The surface we want to cover lies on profilin, an actin-binding protein, here from the fish group Clupeocephala. It is a stretch of exposed beta strands, flanked by helices and loops, where a small hydrophobic patch sits among charged side chains.

Here is the target: MAEWRDYIKATLKEKFVEDVAIVGLYDNKAVWASKPGGVLAAICPPEVEALVGKDRGSLLQEGVSVGGRKMAVIRDHMTGPETEILFIDIRTKGSESLALTVALTTKALVFVMGKRGVHGGIVNKKVCDMAKYLRERGV

And here is our starting design, a minibinder of 66 residues: SEPEREARRARERLDRARAPKMAMFRRADEKGYENFSPEEERELQRLLDVADDAREEYKRAARRAA

A model of the two together, with the target as the first chain:
């Protein structure tokens, strides 16, 4: 618990990071750690289920909900071999759209949202590096 | 009926709005999203908004035709 809080704090120190969350896949899909008061703190089990669910086509056409906010799916790589980091690239909607990437570990999903003006590729690389690090630690 | 014709026209507009959005998604997959220029990122955001507006218009027209 304290370890996850420190990890969240370290991630938030990156200048381009707006929000971050780590959400368990198997503990009633609970948020393990998040930025206090951030949008990602409000992630709920149906949203997790949609992100890892079987219906991938609907995600690209209709988008997803994350933290109660509807968002667009840009690139869906949540299906593939376990030897690769699986992820989904998302953007918030509206005039101040923010990039969000969600990556899959063995036991969790890692979410990072970038600040205004931050390129989605920068966010993607950060989240995929985090997921790789966590998988190496057995998460 | 006029509501049904309006819904069909709204669906056609939605399909036209979605096509360039989906082409941009394919480009992100092919070249890597990390390789988009700032200009490509801005265009992607615009296309998302256009398609979303068209979807909301279609949903309203479809309800009227139901």
């Amino acid at each position: 618990m304290a370890e996850w809080r420190d990890y969240i704090k370290a991630t938030l120190k990156e200048k381009f990071v707006e929000d971050v969350a780590i959400v368990g896949l198997y503990d009633n899909k609970a948020v393990w750690a998040s930025k206090p008061g951030g949008v990602l703190a409000a992630i709920c089990p149906p949203e997790v289920e949609a992100l890892v669910g079987k219906d991938r086509g609907s995600l690209l056409q209709e988008g997803v909900s994350v933290g109660g906010r509807k968002m667009a799916v840009i690139r869906d790589h949540m299906t593939g071999p376990e030897t690769e980091i699986l992820f989904i690239d998302i953007r918030t909607k509206g005039s101040e759209s923010l990039a969000l990437t969600v990556a899959l570990t063995t036991k969790a999903l890692v979410f990072v949202m970038g600040k205004r003006g931050v390129h989605g590729g920068i966010v993607n690389k950060k989240v995929c590096d985090m997921a790789k690090y966590l998988r190496e630690r057995g998460v | 009926s006029e509501p049904e014709r309006e819904a069909r026209r709204a669906r056609e507009r939605l399909d036209r709005a979605r096509a360039p959005k989906m082409a941009m998604f394919r480009r992100a997959d092919e070249k890597g999203y990390e390789n988009f220029s700032p200009e490509e990122e801005r265009e992607l955001q615009r296309l998302l908004d256009v398609a979303d507006d068209a979807r909301e218009e279609y949903k309203r027209a479809a309800r009227r035709a139901a």

The binder presents two helices and the loop between them. Its F25, Y33, L44 and L48 gather around target I74. Toward the edges, binder R18 and R55 pair with target E62, and binder E41 with target R91. Every structure and binding outcome you will meet is computed, and none has been measured. Each trial mutates the working design, meaning the best one so far.

## Trial 1: F36L

We begin in the binder's loop with F36L, and predicted affinity is far lower. F36 hydrogen-bonds to target H119 through its backbone, which leucine could also do, yet the model can no longer place the binder reliably. Perhaps the aromatic ring supports the loop's shape.

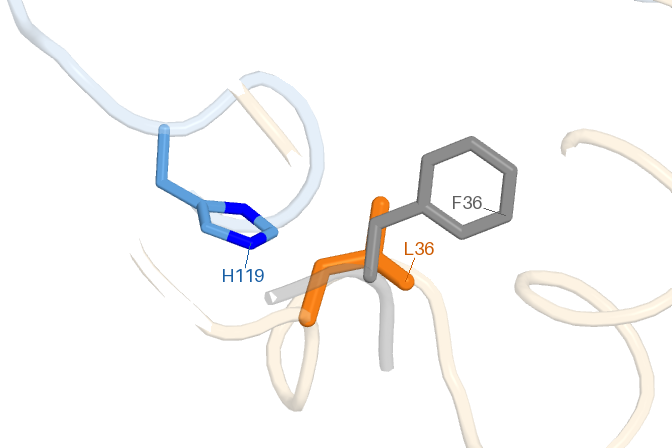
F36L beside target H119, with the old side chain in gray, the new one in orange and the target in blue. Here and below, any dashes link polar atoms that lie close in one sampled model; the discussion ignores those that don't recur across predictions.

## Trial 2: Y33R

Y33R, also in the loop, is predicted to diminish binding sharply. The tyrosine rests against target I74, D89 and G120 and hydrogen-bonds to R91. Arginine yields no dependable complex, plausibly because it removes the ring and brings a positive charge toward R91.

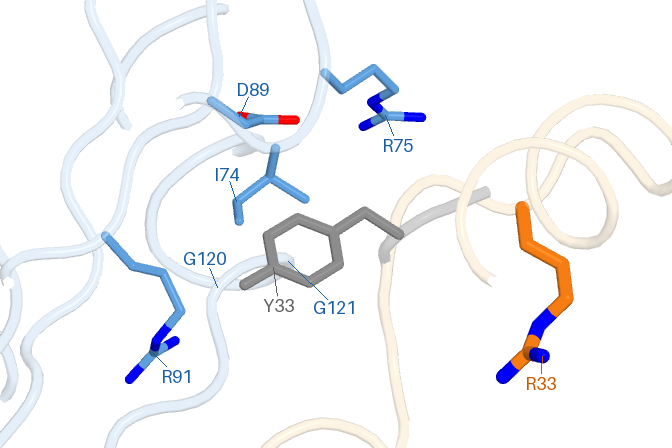
Y33R, laid onto the earlier design's pose, with target I74, R75, D89, R91, G120 and G121.

## Trial 3: E34K

With E34K, one step along, the design is much less likely to bind, by the model. The glutamate forms a salt bridge with target R75 and touches G121. We have no trustworthy structure for the lysine variant, but reversing the charge probably turns attraction into repulsion.

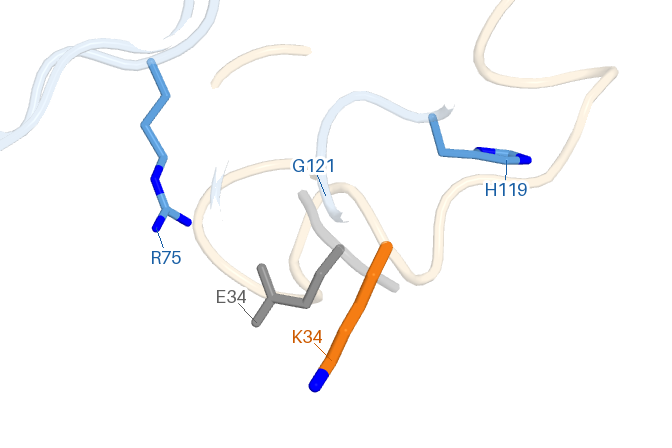
E34K with target R75, H119 and G121.

## Trial 4: E34M

E34M is expected to give a weaker binder. Methionine is long and flexible but cannot form the salt bridge to target R75, and the binder's placement is again uncertain. The penalty is milder than with lysine, which fits removing a charge instead of reversing it.

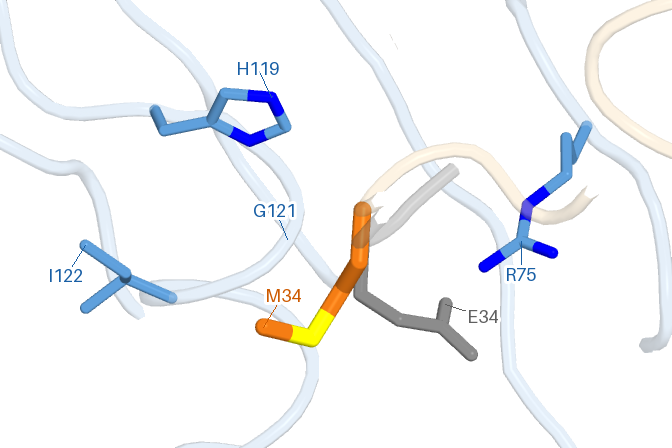
E34M with target R75, H119, G121 and I122.

## Trial 5: F36G

For F36G, predicted affinity falls a long way. The complex is too uncertain to tell whether the backbone bond to target H119 survives. Glycine removes the ring and frees the backbone, so it may leave the loop poorly organized.

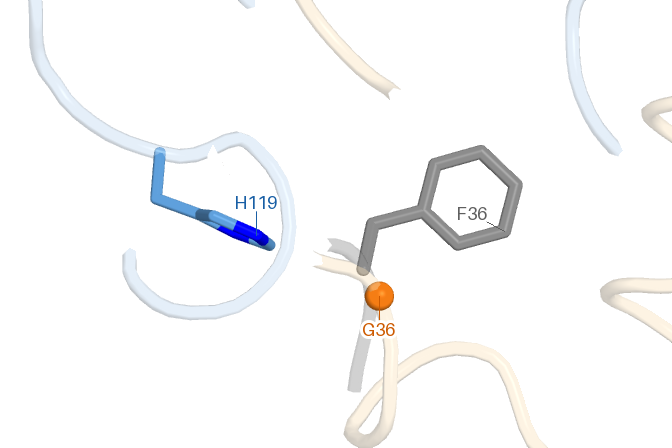
F36G, laid onto the earlier design's pose, near target H119.

## Trial 6: L44Q

L44Q, on the second helix, makes binding less likely, by the model. The leucine lies against target I74, while the glutamine variant has no clear docked arrangement. A polar amide is presumably a poor partner for that hydrocarbon side chain.

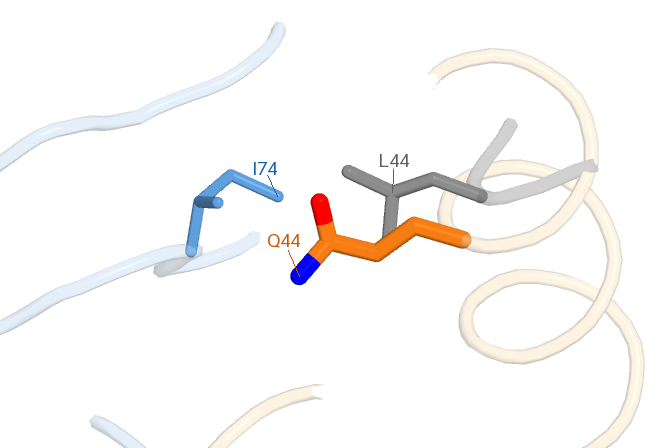
L44Q opposite target I74.

## Trial 7: Q45N

Next door, Q45N leaves predicted affinity about the same. The glutamine leans on target R91 and S97, and the shorter asparagine hydrogen-bonds to both. Binder E41 gains a bond to the backbone of target G120, while binder A28 loses its backbone bond to R75. These changes may cancel, and we stay with the starting design.

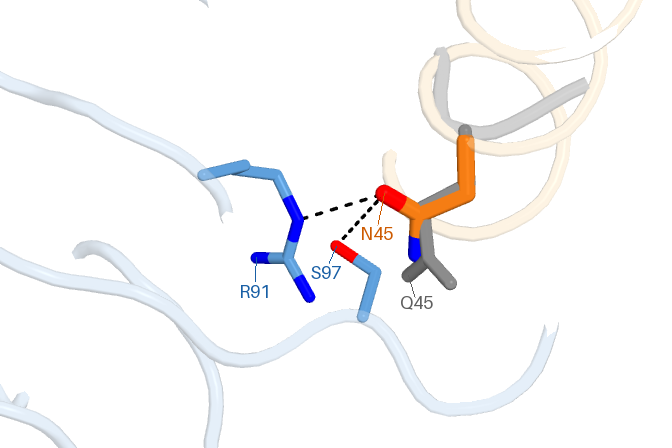
Q45N with target R91 and S97.

## Trial 8: F25L

On the first helix, F25L is predicted to boost binding greatly. Phenylalanine contacts target L60 and I74, whereas leucine keeps only I74. Elsewhere, hydrogen bonds appear from binder Q45 to target R91, and from binder E41 and D49 to the backbones of target G120 and G94. Binder A28 loses its bond to R75, and E34 and Q45 lose their packing against G121 and R91.

The smaller side chain may let the second helix settle more favorably. L25 goes into the working design.

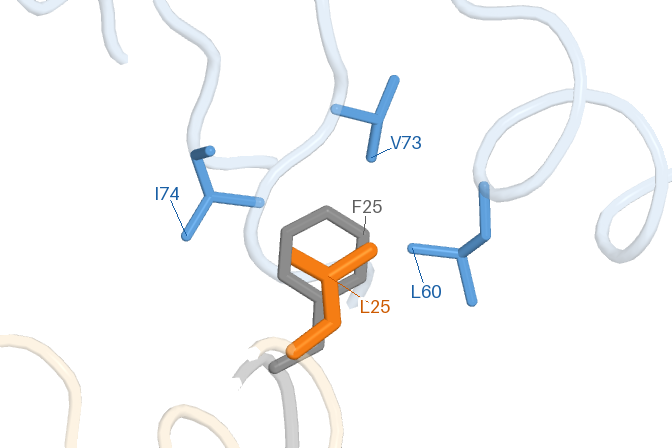
F25L with target L60, V73 and I74.

## Trial 9: G32M

G32M, in the loop, is expected to make a far weaker binder. Both residues merely graze target R75, and binder R55 even adds packing against target E62, so the contacts do not explain it. The loop may need a backbone geometry that glycine adopts more easily.

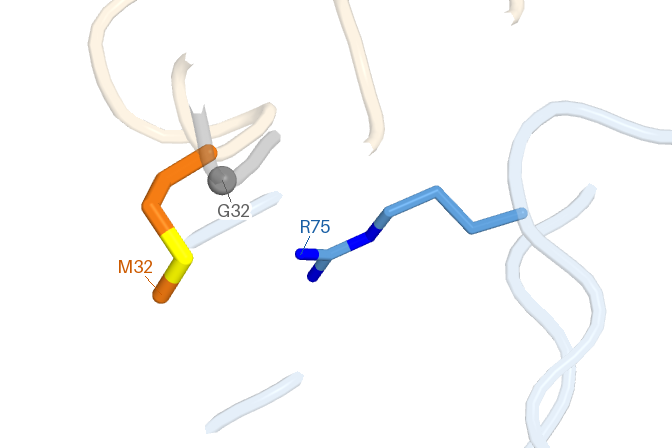
G32M near target R75.

## Trial 10: F36L

F36L returns, now alongside L25, and predicted affinity is again much lower. This time we can see that the backbone bond to target H119 survives, while binder R18, D29 and R55 add contacts. None of that accounts for the loss, which again suggests a role for the ring within the binder itself.

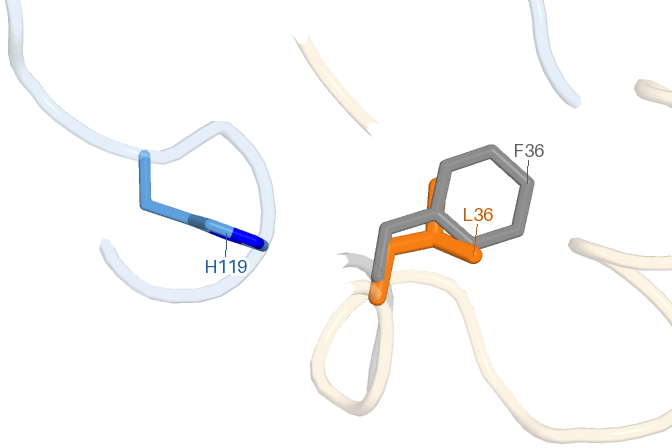
F36L in the design carrying L25, beside target H119.

## Trial 11: E34D

By the model, E34D leaves the design far less likely to bind. Aspartate keeps the charge that pairs with target R75 but is one carbon shorter, and no reliable complex emerges. Taken with lysine and methionine, this suggests that reach matters here as well as charge.

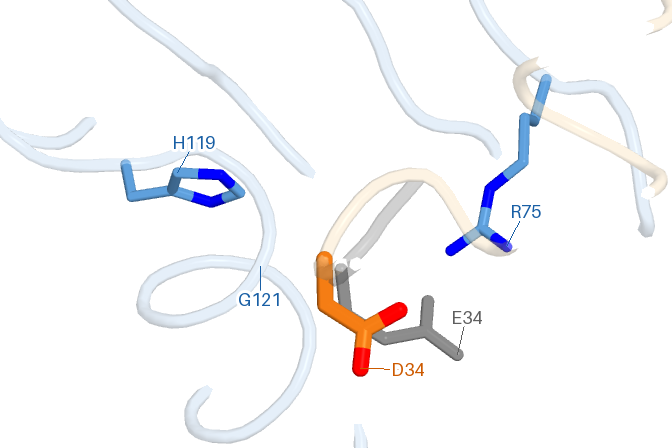
E34D with target R75, H119 and G121.

## Trial 12: Y33H

Y33H brings a large drop in predicted affinity. Histidine only brushes target R75, giving up tyrosine's contacts with I74, D89, G120 and R91. The first helix gains contacts, but binder E34 loses its salt bridge and Q45 lets go of target R91 and S97. Like arginine, the smaller ring apparently cannot match tyrosine's shape and hydroxyl.

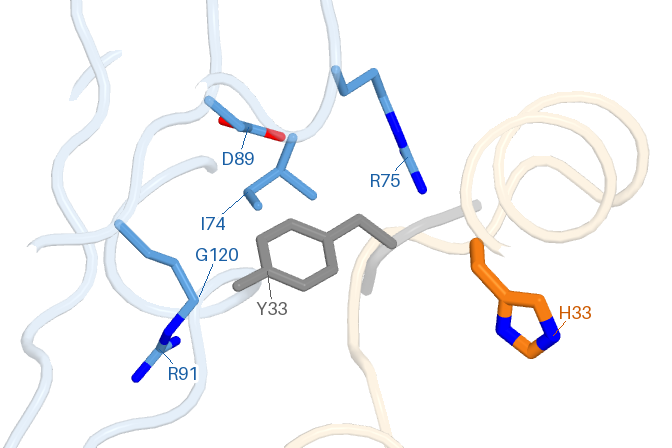
Y33H with target I74, R75, D89, R91 and G120.

## Trial 13: L25A

Shrinking position 25 further with L25A is predicted to diminish binding. Alanine scarcely reaches target I74, where leucine makes solid contact. Despite gains at binder R18 and D29, Y33 and Q45 lose their hydrogen bonds to target R91, and E34 its bridge to R75. This site seems to suit an intermediate size, so L25 stays.

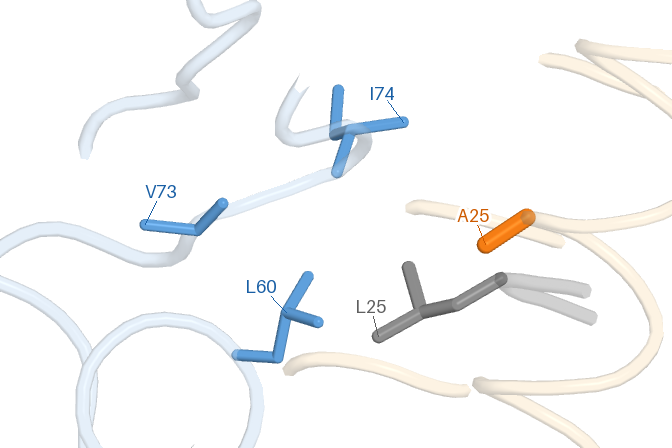
L25A with target L60, V73 and I74.

## Trial 14: A28V

A turn along the first helix, A28V is expected to give a stronger binder. Alanine only skims target I74 and R75, but valine nestles against both, and binder E41 adds packing with target R91. The extra methyl groups probably fill spare room beside the hydrophobic patch. We carry V28 forward.

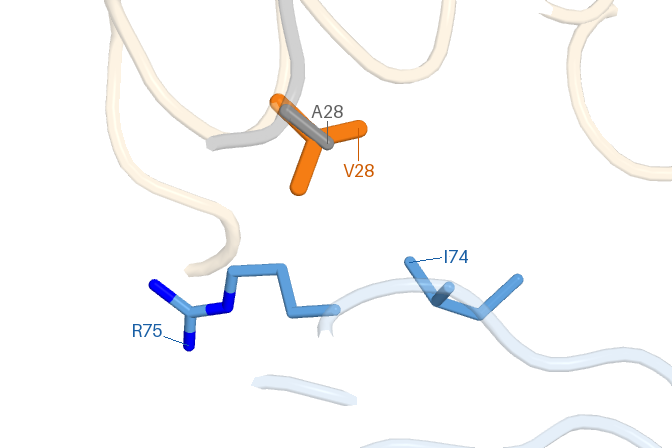
A28V with target I74 and R75.

## Trial 15: D29E

With D29E, at the neighboring position, predicted affinity is higher. Aspartate hydrogen-bonds to target H77. Glutamate keeps that bond and also lies along R75 and H77. Since the charge is unchanged, the gain likely comes from the added length, and E29 joins the working design.

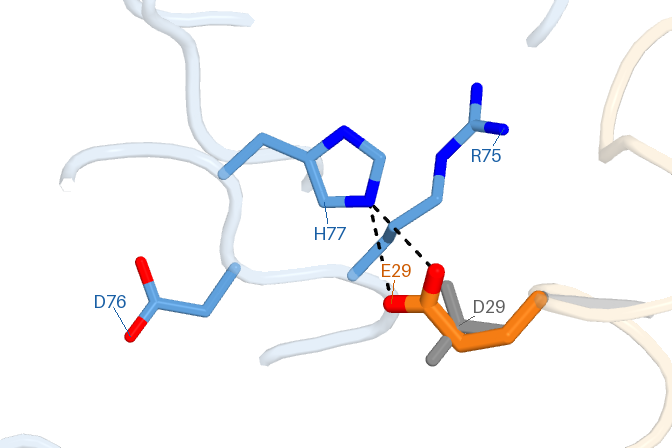
D29E with target R75, D76 and H77.

## Trial 16: D53M

D53M, on the second helix, lowers predicted affinity. In the working design, the aspartate forms a salt bridge with target K93, while methionine finds no lasting partner. Binder D52 and E56 also lose their bridges to target K70, and L48 its contact with R91. Removing the charge appears to loosen this edge, so we keep D53.

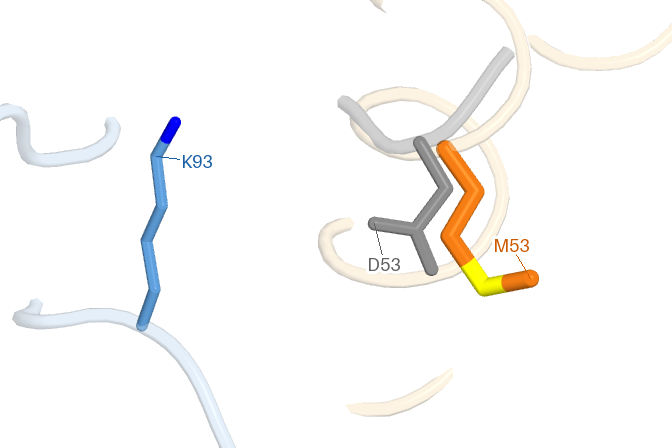
D53M near target K93.

## What this surface asks of a binder

The best design overall is F25L+A28V+D29E. Its interface is modelled with confidence, and it is expected to be a far stronger binder than the start.

Here is its sequence: SEPEREARRARERLDRARAPKMAMLRRVEEKGYENFSPEEERELQRLLDVADDAREEYKRAARRAA

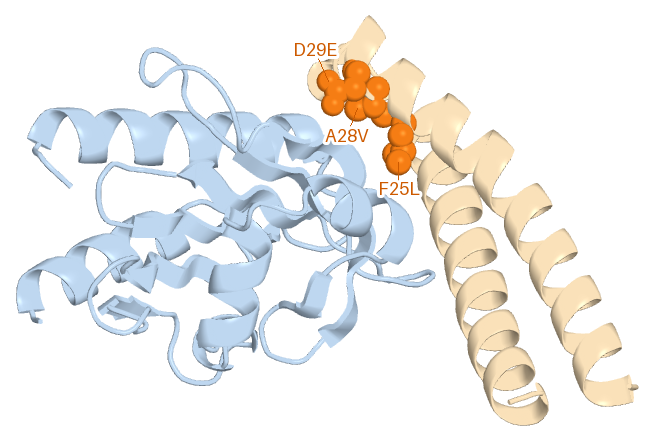
The final complex, with the target in pale blue, the binder in pale orange and the side chains changed by F25L+A28V+D29E as orange spheres.

The predictions favor hydrophobic side chains of well-matched size around target I74: leucine at binder position 25, valine at 28, and the leucines at 44 and 48, though 48 was never varied. Beside them, glutamate at 29 reaches along target R75 and H77.

In the binder's loop, they favor keeping G32, Y33, E34 and F36. Y33 has an evident job, combining packing with a hydrogen bond to target R91. The others may also shape the loop, and E34's salt bridge is not among the final design's contacts.

Around the rim, the modelled complex pairs opposite charges: binder arginines 18 and 55 face target E62, E41 faces R91, and acids at 52, 53 and 56 face the target's K70 and K93. Position 45 accepts either amide, at least in the starting design. What the predictions advise against is substituting those loop residues, even conservatively, making position 25 too large or too small, putting a polar group at 44, or stripping the charge from 53.